# Side-chain preferences of a nanobody against aspartate racemase

The target, an aspartate racemase from Micrococcaceae: MGPLATAHFYQTIASLTAAQTDQQHLPVVIWADPRVPDRTDFLLGRGRSPVWMMAKGINALEQAGARAVAIPCNTAHAFLPELQAETPLKIVDMIRATVADAVKLHPDAKCIGILGTRGTRRARLYETAAAEIGLGVRHVSEHDQRTMVDEAIRLVKQGEPLDKAVQLIRAAAETLQRDGADIAIAACTEIPLITNQAAQVLPIMDSVTSLATACIREFGFEVAGL

The starting nanobody: QVQLVESGGGLVQAGDSLRLSCAASGRTSEIKTVAWFRQAPGKEREFVAAIKVIELITYYADSVRGRFTISKDNAKNTVNLRMNSLKSEDTAIYYCAALRNPLLLNPILEKLFNYWGQGTQVTVSS

This is the structural model for those sequences.
């Protein structure tokens, strides 16, 4: 996982935890190894499997005394069954947490739209989780995935001015809305940075926030409010 | 369970400033975002500004960016909208709204908001 995505996830947990003192925050161990092979590349038939290095990280967390594991990457959840088989620790399921939160947010929703990597799309992560609760899933066309969503993510990762990426994600959100999505999921850590216009079209949920609140509640802590 | 009360509205001249306050009571620990919306006569209600009350992340409509500032006052448990350089097109009823869910990015669509105040009139004369 990218180092900034890892830092952002921990910051999200800390900021959302209802705590008045440092001692009321979750104890956390972070295994940050950016050398884990690209998850989308492997799922597209390119590059090395990321499973071995992710499993090594989970074992390190277990040896450090962790009682549960979170992986702040949607695409990495394609490997969740393999990873879960190799550890007694519960791996918090980001995809299921996000789908459950979508229903809680919008009980009348029939369909969610996905703004994420081709790897997440290819592995059908949201389709599998959404089917368990009767939600539909929409992706943009394969062409629009490459020219709008993938391109927007690339522009963010390369540090380009965000104006183009913002417009591309708005266009993708418009397509998802026309195709019947009631909510869009920001299913990649770059997407939250470029949603200001798209959010005028559809409600957009942050999957990282869903993972963070699931972690907070897994250990009996409370999510903060006003 | 949550009650929102707006205050600070009134009649002002173009170019003046005005400060609106939104006071929350009841089960306020559930509130994650507070926003201001406004409705001019004969128009649909539109988004003005929002703040995520824990992260202090702010959002503004393009029509008010640079002129309006949304902020949280922890001591008073209020969310304030400071409106500078007011124009006649800012004339509207201003509503405070609250959202319980931390999960939304750019929470600007009115249909998302769970709780609403009664509104306060702002009139800007030329």

The site on the target includes a strand, Ile204 to Asp206, and helical segments carrying Asp101 to Leu105, Pro192 to Gln200, and Thr209 and Ser210. Loop residues His106 and Pro203 add to it, as do Leu16 and the tail from Val223 to Leu226. Both chains are numbered sequentially, without an antibody scheme.

All structures and outcomes here are computed, with no experimental confirmation. Each variant is compared with its parent sequence, the best design up to that point. The starting nanobody has no reliably modelled position on the target.

## 1. T28Y

T28Y puts a large aromatic ring in CDR1, replacing a threonine whose contacts are unknown. The variant is predicted to bind less strongly than the parent sequence. Its position is also uncertain, so contacts cannot explain the loss, and Thr28 stays.

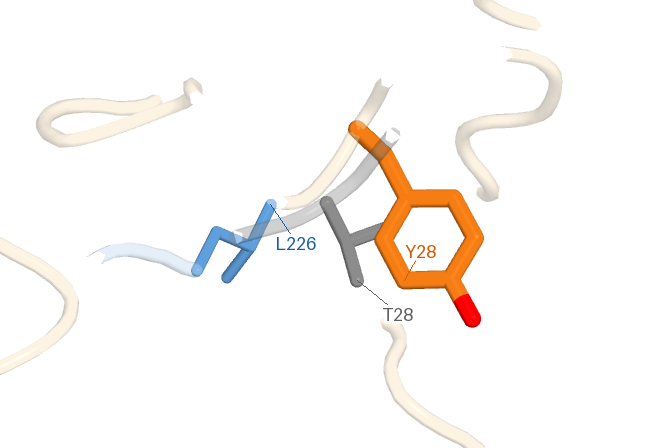
T28Y near target Leu226, with the old side chain in gray, the new one in orange and the target in blue. Dashes in these pictures mark polar contacts in a single prediction; only those that persist from model to model count as bonds in the text.

## 2. I54F

I54F exchanges a branched CDR2 side chain, with no assignable partners, for an aromatic one. In the prediction, this binder underperforms the parent sequence. Extra bulk may be unwelcome here, although there is no dependable complex to show it. The substitution is dropped.

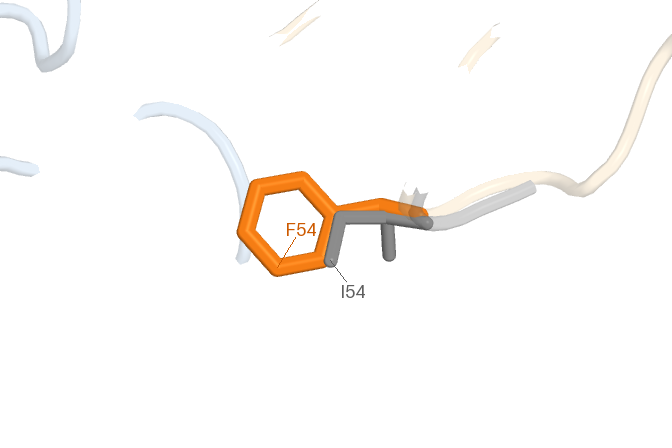
I54F, with the old binder laid onto the new pose and no target residue close enough to draw.

## 3. L105N

L105N turns the binder's Leu105, in CDR3 and without known contacts, into a polar amide of similar size. Following this substitution, the nanobody is expected to bind more weakly. Its placement remains unresolved, so a need for hydrophobic character is only an inference. The leucine is retained.

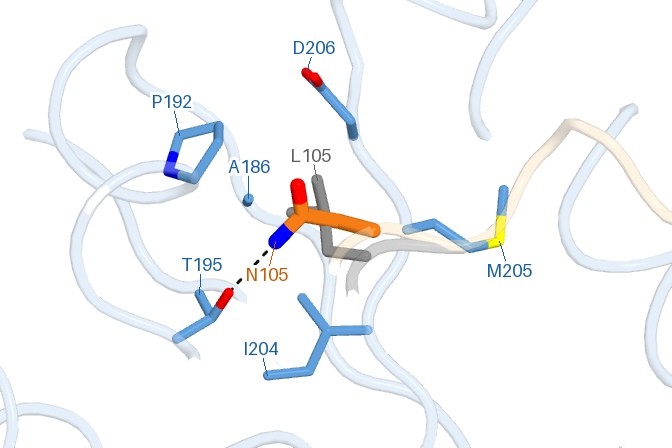
L105N with target Ala186, Pro192, Thr195 and Ile204 to Asp206.

## 4. I31G/N106K

I31G removes a CDR1 side chain, while N106K puts a long, positive one in CDR3; neither original residue has defined partners. In this variant, the modelled hold on the target is weaker. There is no trustworthy geometry to interpret and the two effects cannot be separated. Both substitutions are discarded.

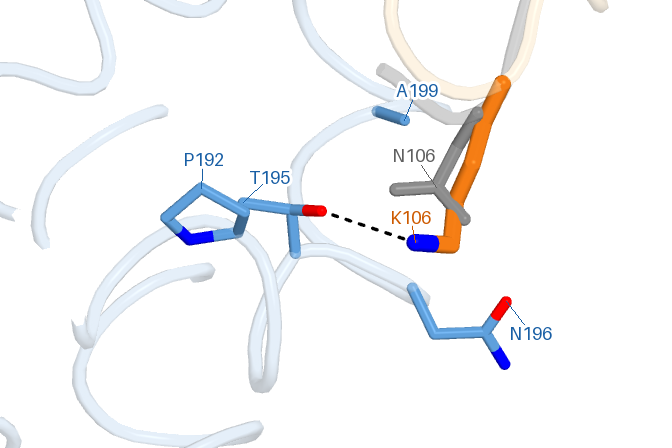
N106K with target Pro192, Thr195, Asn196 and Ala199.

## 5. P102V/I108E

P102V frees the CDR3 backbone from a proline ring, and I108E makes a hydrophobic position acidic, again with no contacts to go on. If the binder takes on both, its predicted engagement is impaired. The complex is too uncertain to suggest why, and the starting sequence remains the parent.

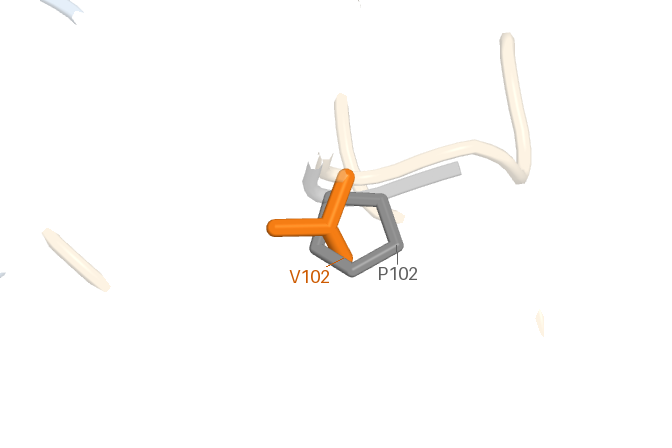
P102V, with the old binder laid onto the new pose and no target residue within drawing distance.

## 6. I54V

I54V shortens the binder's Ile54, whose surroundings are undefined, by one carbon. Against the target, this makes for a better predicted binder. The nanobody now has a credible position, with Val54 against target Ala224 and Gly225. Since phenylalanine does worse than isoleucine and valine does better, a compact side chain probably lets CDR2 approach the tail more closely. I54V is carried forward.

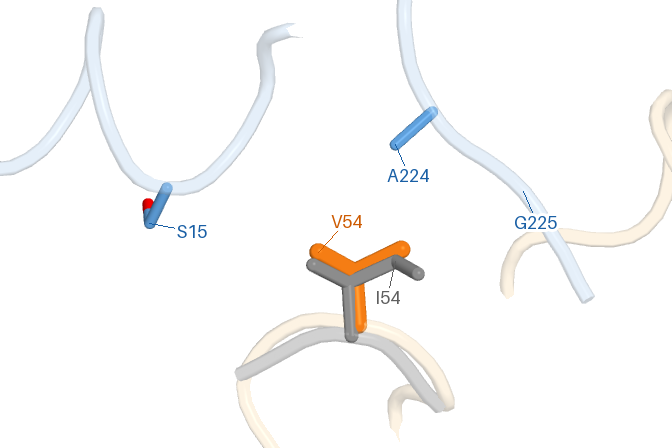
I54V with target Ser15, Ala224 and Gly225.

## 7. L103N/L104A

L103N/L104A replaces adjacent CDR3 leucines. Binder Leu103 lies against target Asp101, Met205, Thr209 and Ser210 and makes a main-chain hydrogen bond with Asp206, while binder Leu104 rests on target Leu105 and Pro203. The variant is predicted to bind far more strongly than the parent sequence.

Asn103 keeps the main-chain bond and the packing on Met205 and Thr209, and adds hydrogen bonds to target Asp101 and Ser210. Ala104 only grazes the target. Elsewhere, binder Val53, Pro102 and Lys111 gain contact with target Gly225, Thr209 and Pro203, respectively. The amide plausibly satisfies polar groups that leucine could only cover, and alanine may let the loop settle, but the credit belongs to the pair. Both are kept.

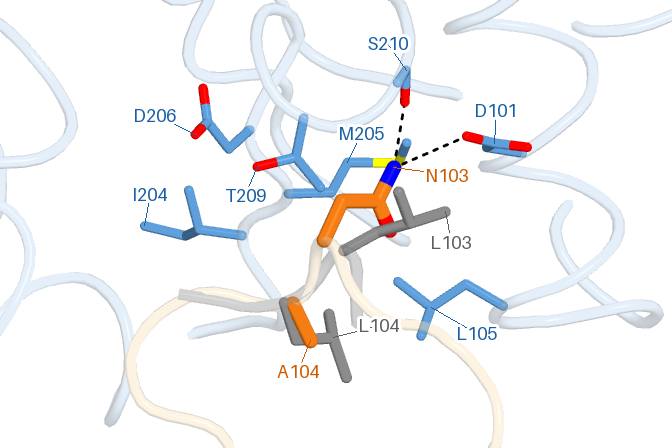
L103N/L104A with target Asp101, Leu105, Ile204 to Asp206, Thr209 and Ser210.

## 8. N101F/L109Q

N101F/L109Q shifts polarity in opposite directions at two CDR3 positions. Binder Asn101 hydrogen bonds to the backbone of target Asp101 and touches target Leu105; binder Leu109 meets target Gln200, Leu202 and Pro203. As computed, this binder outperforms the parent sequence.

Phe101 lies on target Lys104 and Leu105, and Gln109 bonds to the backbone of target Ala199 and Gln200 while staying against Pro203. Binder Ala104 settles onto target Leu105, though binder Lys32 and Asn103 lose their packing on Gly225 and Met205. The ring probably suits the aliphatic surfaces of lysine and leucine, and the amide the exposed main chain, with either possibly driving the gain. Both enter the parent sequence.

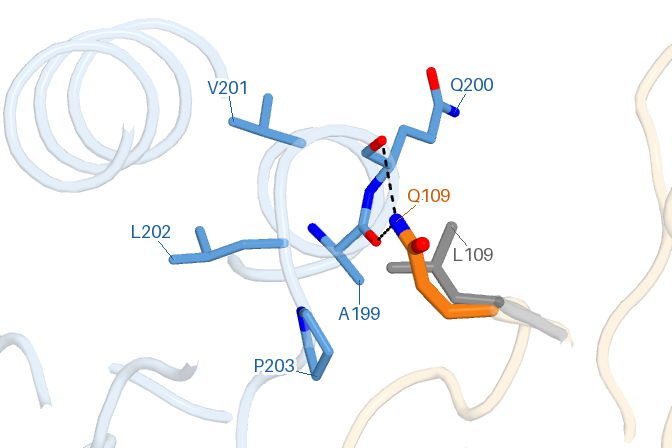
L109Q with target residues Ala199 to Pro203.

## 9. I108E

I108E, now on its own, places a carboxylate where binder Ile108 covers target Ala199 and Gln200. Following this substitution, predicted binding is weaker. Glu108 only brushes Gln200, and the return of the Lys32 and Asn103 contacts with target Gly225 and Met205 does not compensate. The helix surface seems to prefer a nonpolar partner, consistent with variant 5, and Ile108 stays.

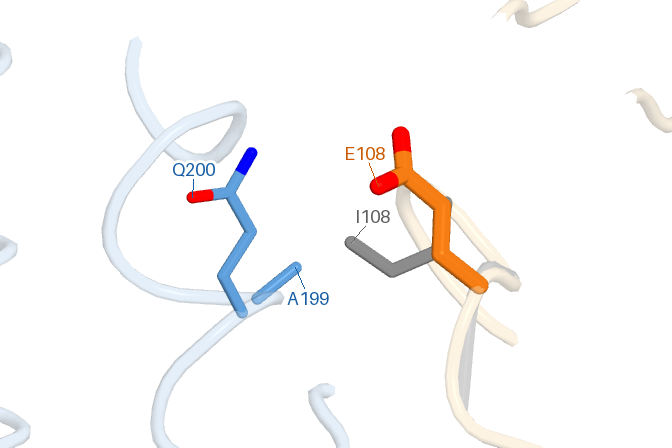
I108E with target Ala199 and Gln200.

## 10. A104I

A104I enlarges the binder's Ala104, whose methyl group touches target Leu105. The modelled hold on the target is essentially unchanged. Ile104 reaches target Met205 as well as Leu105, and binder Asn103 also regains Met205. However, binder Asn77, Leu105 and Lys111 lose target Leu226, Met205 and His106, respectively. Gains and losses appear to cancel, and the parent sequence keeps its alanine.

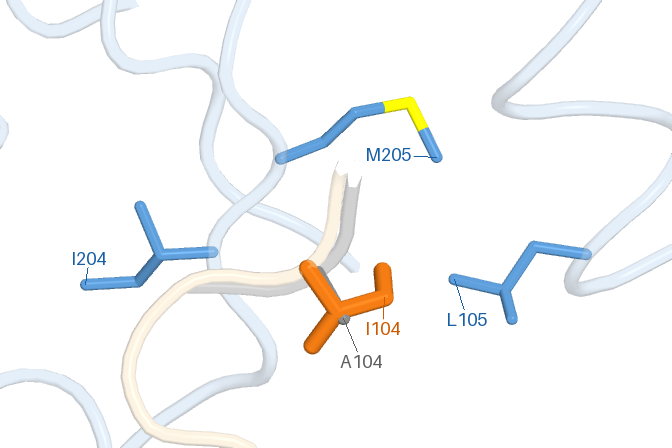
A104I with target Leu105, Ile204 and Met205.

## 11. F101R/Q109A

F101R/Q109A replaces both the ring lying on target Lys104 and Leu105 and the amide bonded to the backbone of target Ala199 and Gln200. With this pair, engagement is expected to be severely impaired.

Arg101 keeps the ring's neighbors but brings positive charge close to target Arg217. Ala109 loses the hydrogen bonds and scarcely reaches target Pro203. Repulsion and lost bonding could each contribute, in unknown proportions, and neither substitution is kept.

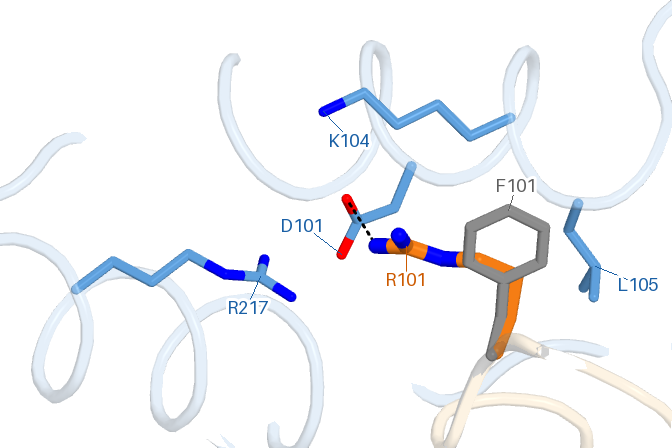
F101R with target Asp101, Lys104, Leu105 and Arg217.

## 12. P102G

P102G swaps the binder's Pro102, which sits against target Thr209, for the most flexible residue. This makes for a much worse predicted binder, one that can no longer be placed reliably. Proline may hold CDR3 in shape for the hydrogen bonds of neighboring Asn103, which would also fit the loss in variant 5. Pro102 is retained.

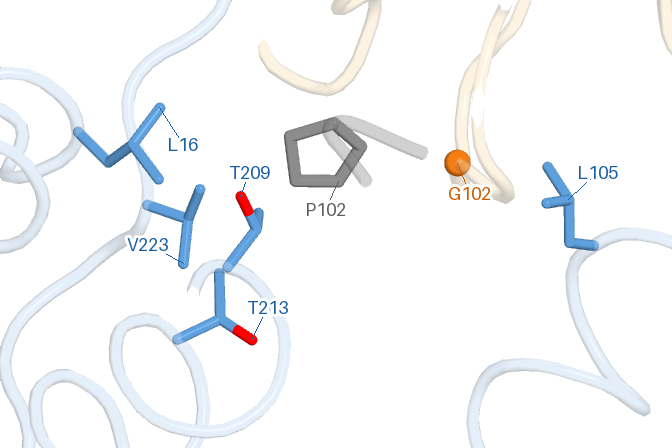
P102G laid onto the earlier design's pose, with target Leu16, Leu105, Thr209, Thr213 and Val223.

## 13. A104W/L112Y

A104W/L112Y brings two aromatics into CDR3, where Ala104 touches target Leu105 and Leu112 touches target Leu105 and Pro203. The variant is predicted to bind far less strongly than the parent sequence.

Trp104 spreads across target Leu105, Ile183 and Pro203 to Met205, and Tyr112 leaves target Leu105 and hydrogen bonds to His106. Meanwhile, binder Gln109 loses its bond to target Gln200, and binder Ile108 and Lys111 lose Ala199 and His106. The bulk may buy local contact by displacing the rest of the loop, though neither ring can be blamed alone. Both are rejected.

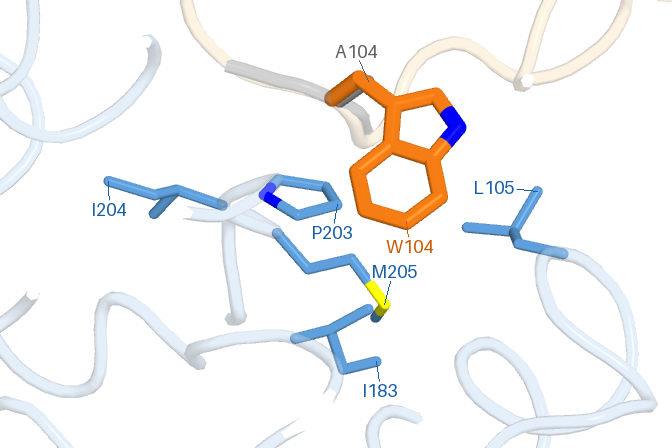
A104W with target Leu105, Ile183 and Pro203 to Met205.

## 14. N106P

N106P removes the amide of binder Asn106, which hydrogen bonds to target Thr195 and lies against Asn196 and Ala199. In the prediction, this binder falls far short of the parent sequence. Pro106 makes only glancing contact with those residues. Proline cannot donate a hydrogen bond and restricts the backbone, either of which could explain the loss. Asn106 stays.

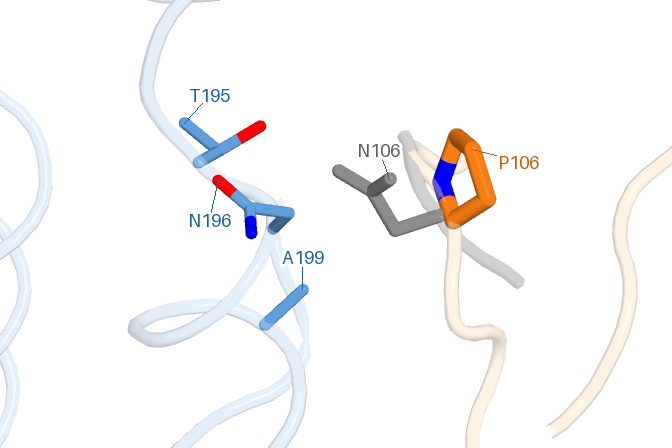
N106P with target Thr195, Asn196 and Ala199.

## 15. N106R

N106R replaces the same asparagine, the partner of target Thr195, with a long, charged hydrogen-bond donor. Following this substitution, computed binding is much weaker, and the complex loses its well-defined arrangement. Together with proline, and more tentatively the lysine of variant 4, this suggests a position suited to a short, neutral, polar side chain. The parent sequence is unchanged.

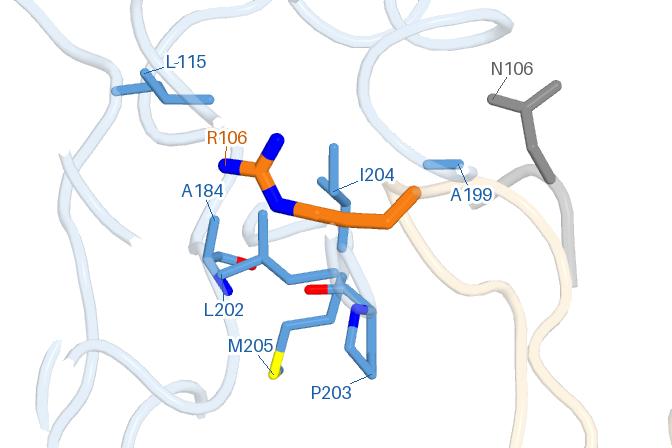
N106R laid onto the earlier design's pose, with target Leu115, Ala184, Ala199 and Leu202 to Met205.

## 16. K111E

K111E reverses the charge of binder Lys111, which lies along target His106 and Pro203. In this variant, the predicted hold is far weaker, and no dependable binding geometry emerges. The lysine has no modelled salt bridge to the target, so its contacts do not readily explain so large a loss. Its long aliphatic stem or its charge may matter, and it is kept.

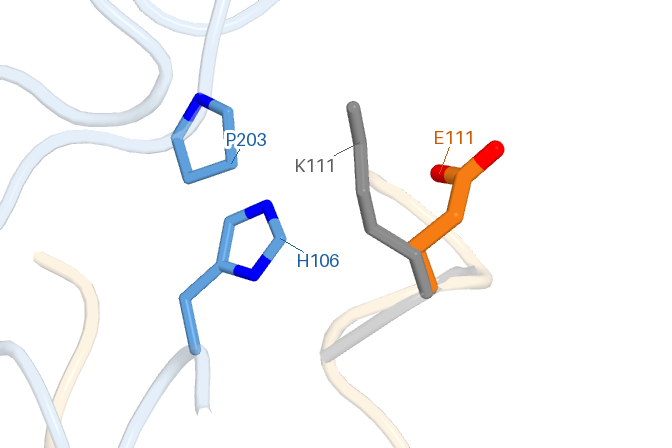
K111E laid onto the earlier design's pose, with target His106 and Pro203.

## 17. A104Y

A104Y puts an aromatic ring in place of the binder methyl group that touches target Leu105, with no accompanying change. If the binder takes this on, its engagement is expected to be impaired.

Tyr104 contacts target Leu105, Pro203 and Met205 and hydrogen bonds to His106. Despite some gains elsewhere, binder Val53, Phe101 and Leu105 lose target Gly225, Lys104 and Met205, respectively. As may happen with tryptophan, the ring seems to disturb how the rest of the binder sits. Ala104 remains.

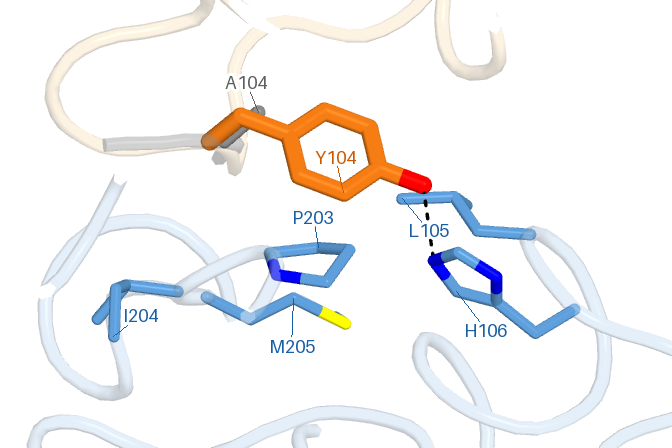
A104Y with target Leu105, His106 and Pro203 to Met205.

## The best design and what the target wants

Variant 8 is the best overall. It carries I54V/N101F/L103N/L104A/L109Q, has a confidently modelled interface, and is predicted to bind far better than the start.

Its sequence: QVQLVESGGGLVQAGDSLRLSCAASGRTSEIKTVAWFRQAPGKEREFVAAIKVVELITYYADSVRGRFTISKDNAKNTVNLRMNSLKSEDTAIYYCAALRFPNALNPIQEKLFNYWGQGTQVTVSS

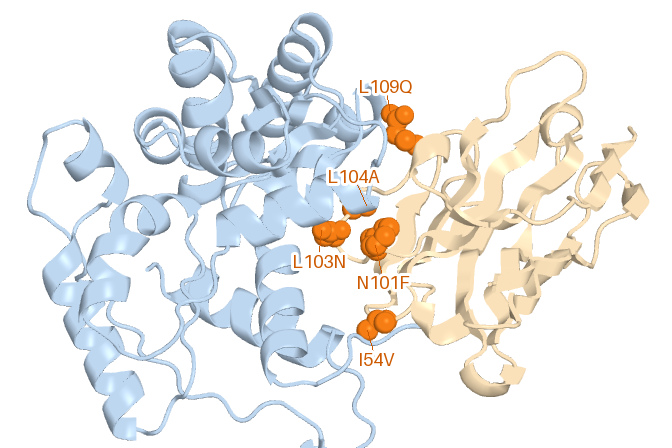
The whole final complex, with the target in pale blue, the binder in pale orange and the side chains that differ from the start as orange spheres.

The predictions favor a CDR3 that lies along the target strand, with main-chain hydrogen bonds from binder Asn103 and Leu105 to target Asp206 and Ile204. Around this anchor they favor neutral amides: Asn103 for target Asp101 and Ser210, Asn106 for target Thr195, and Gln109 for the backbone of target Ala199 and Gln200.

Packing fills the spaces between. Binder Leu105 meets target Pro192 and the strand, Phe101 covers target Lys104 and Leu105, Pro102 rests on target Thr209, and Ile108 on target Ala199 and Gln200. Binder Lys111 and Leu112 share target Pro203. The support for Phe101, Asn103 and Gln109 comes only from paired substitutions. A second patch holds the target's tail through binder Thr28, Ile31, Lys32, Val53 and a compact Val54, helped by framework Lys72 and Asn77.

On the binder, the predictions favor alanine or isoleucine at 104 and argue against aromatic rings at 28, 54 and 104. They also disfavor glycine at 102, asparagine at 105, proline or arginine at 106, and glutamate at 108 or 111. Overall, they prefer side chains that match the local polarity and leave the loop seated to larger ones that add contacts at their neighbors' expense.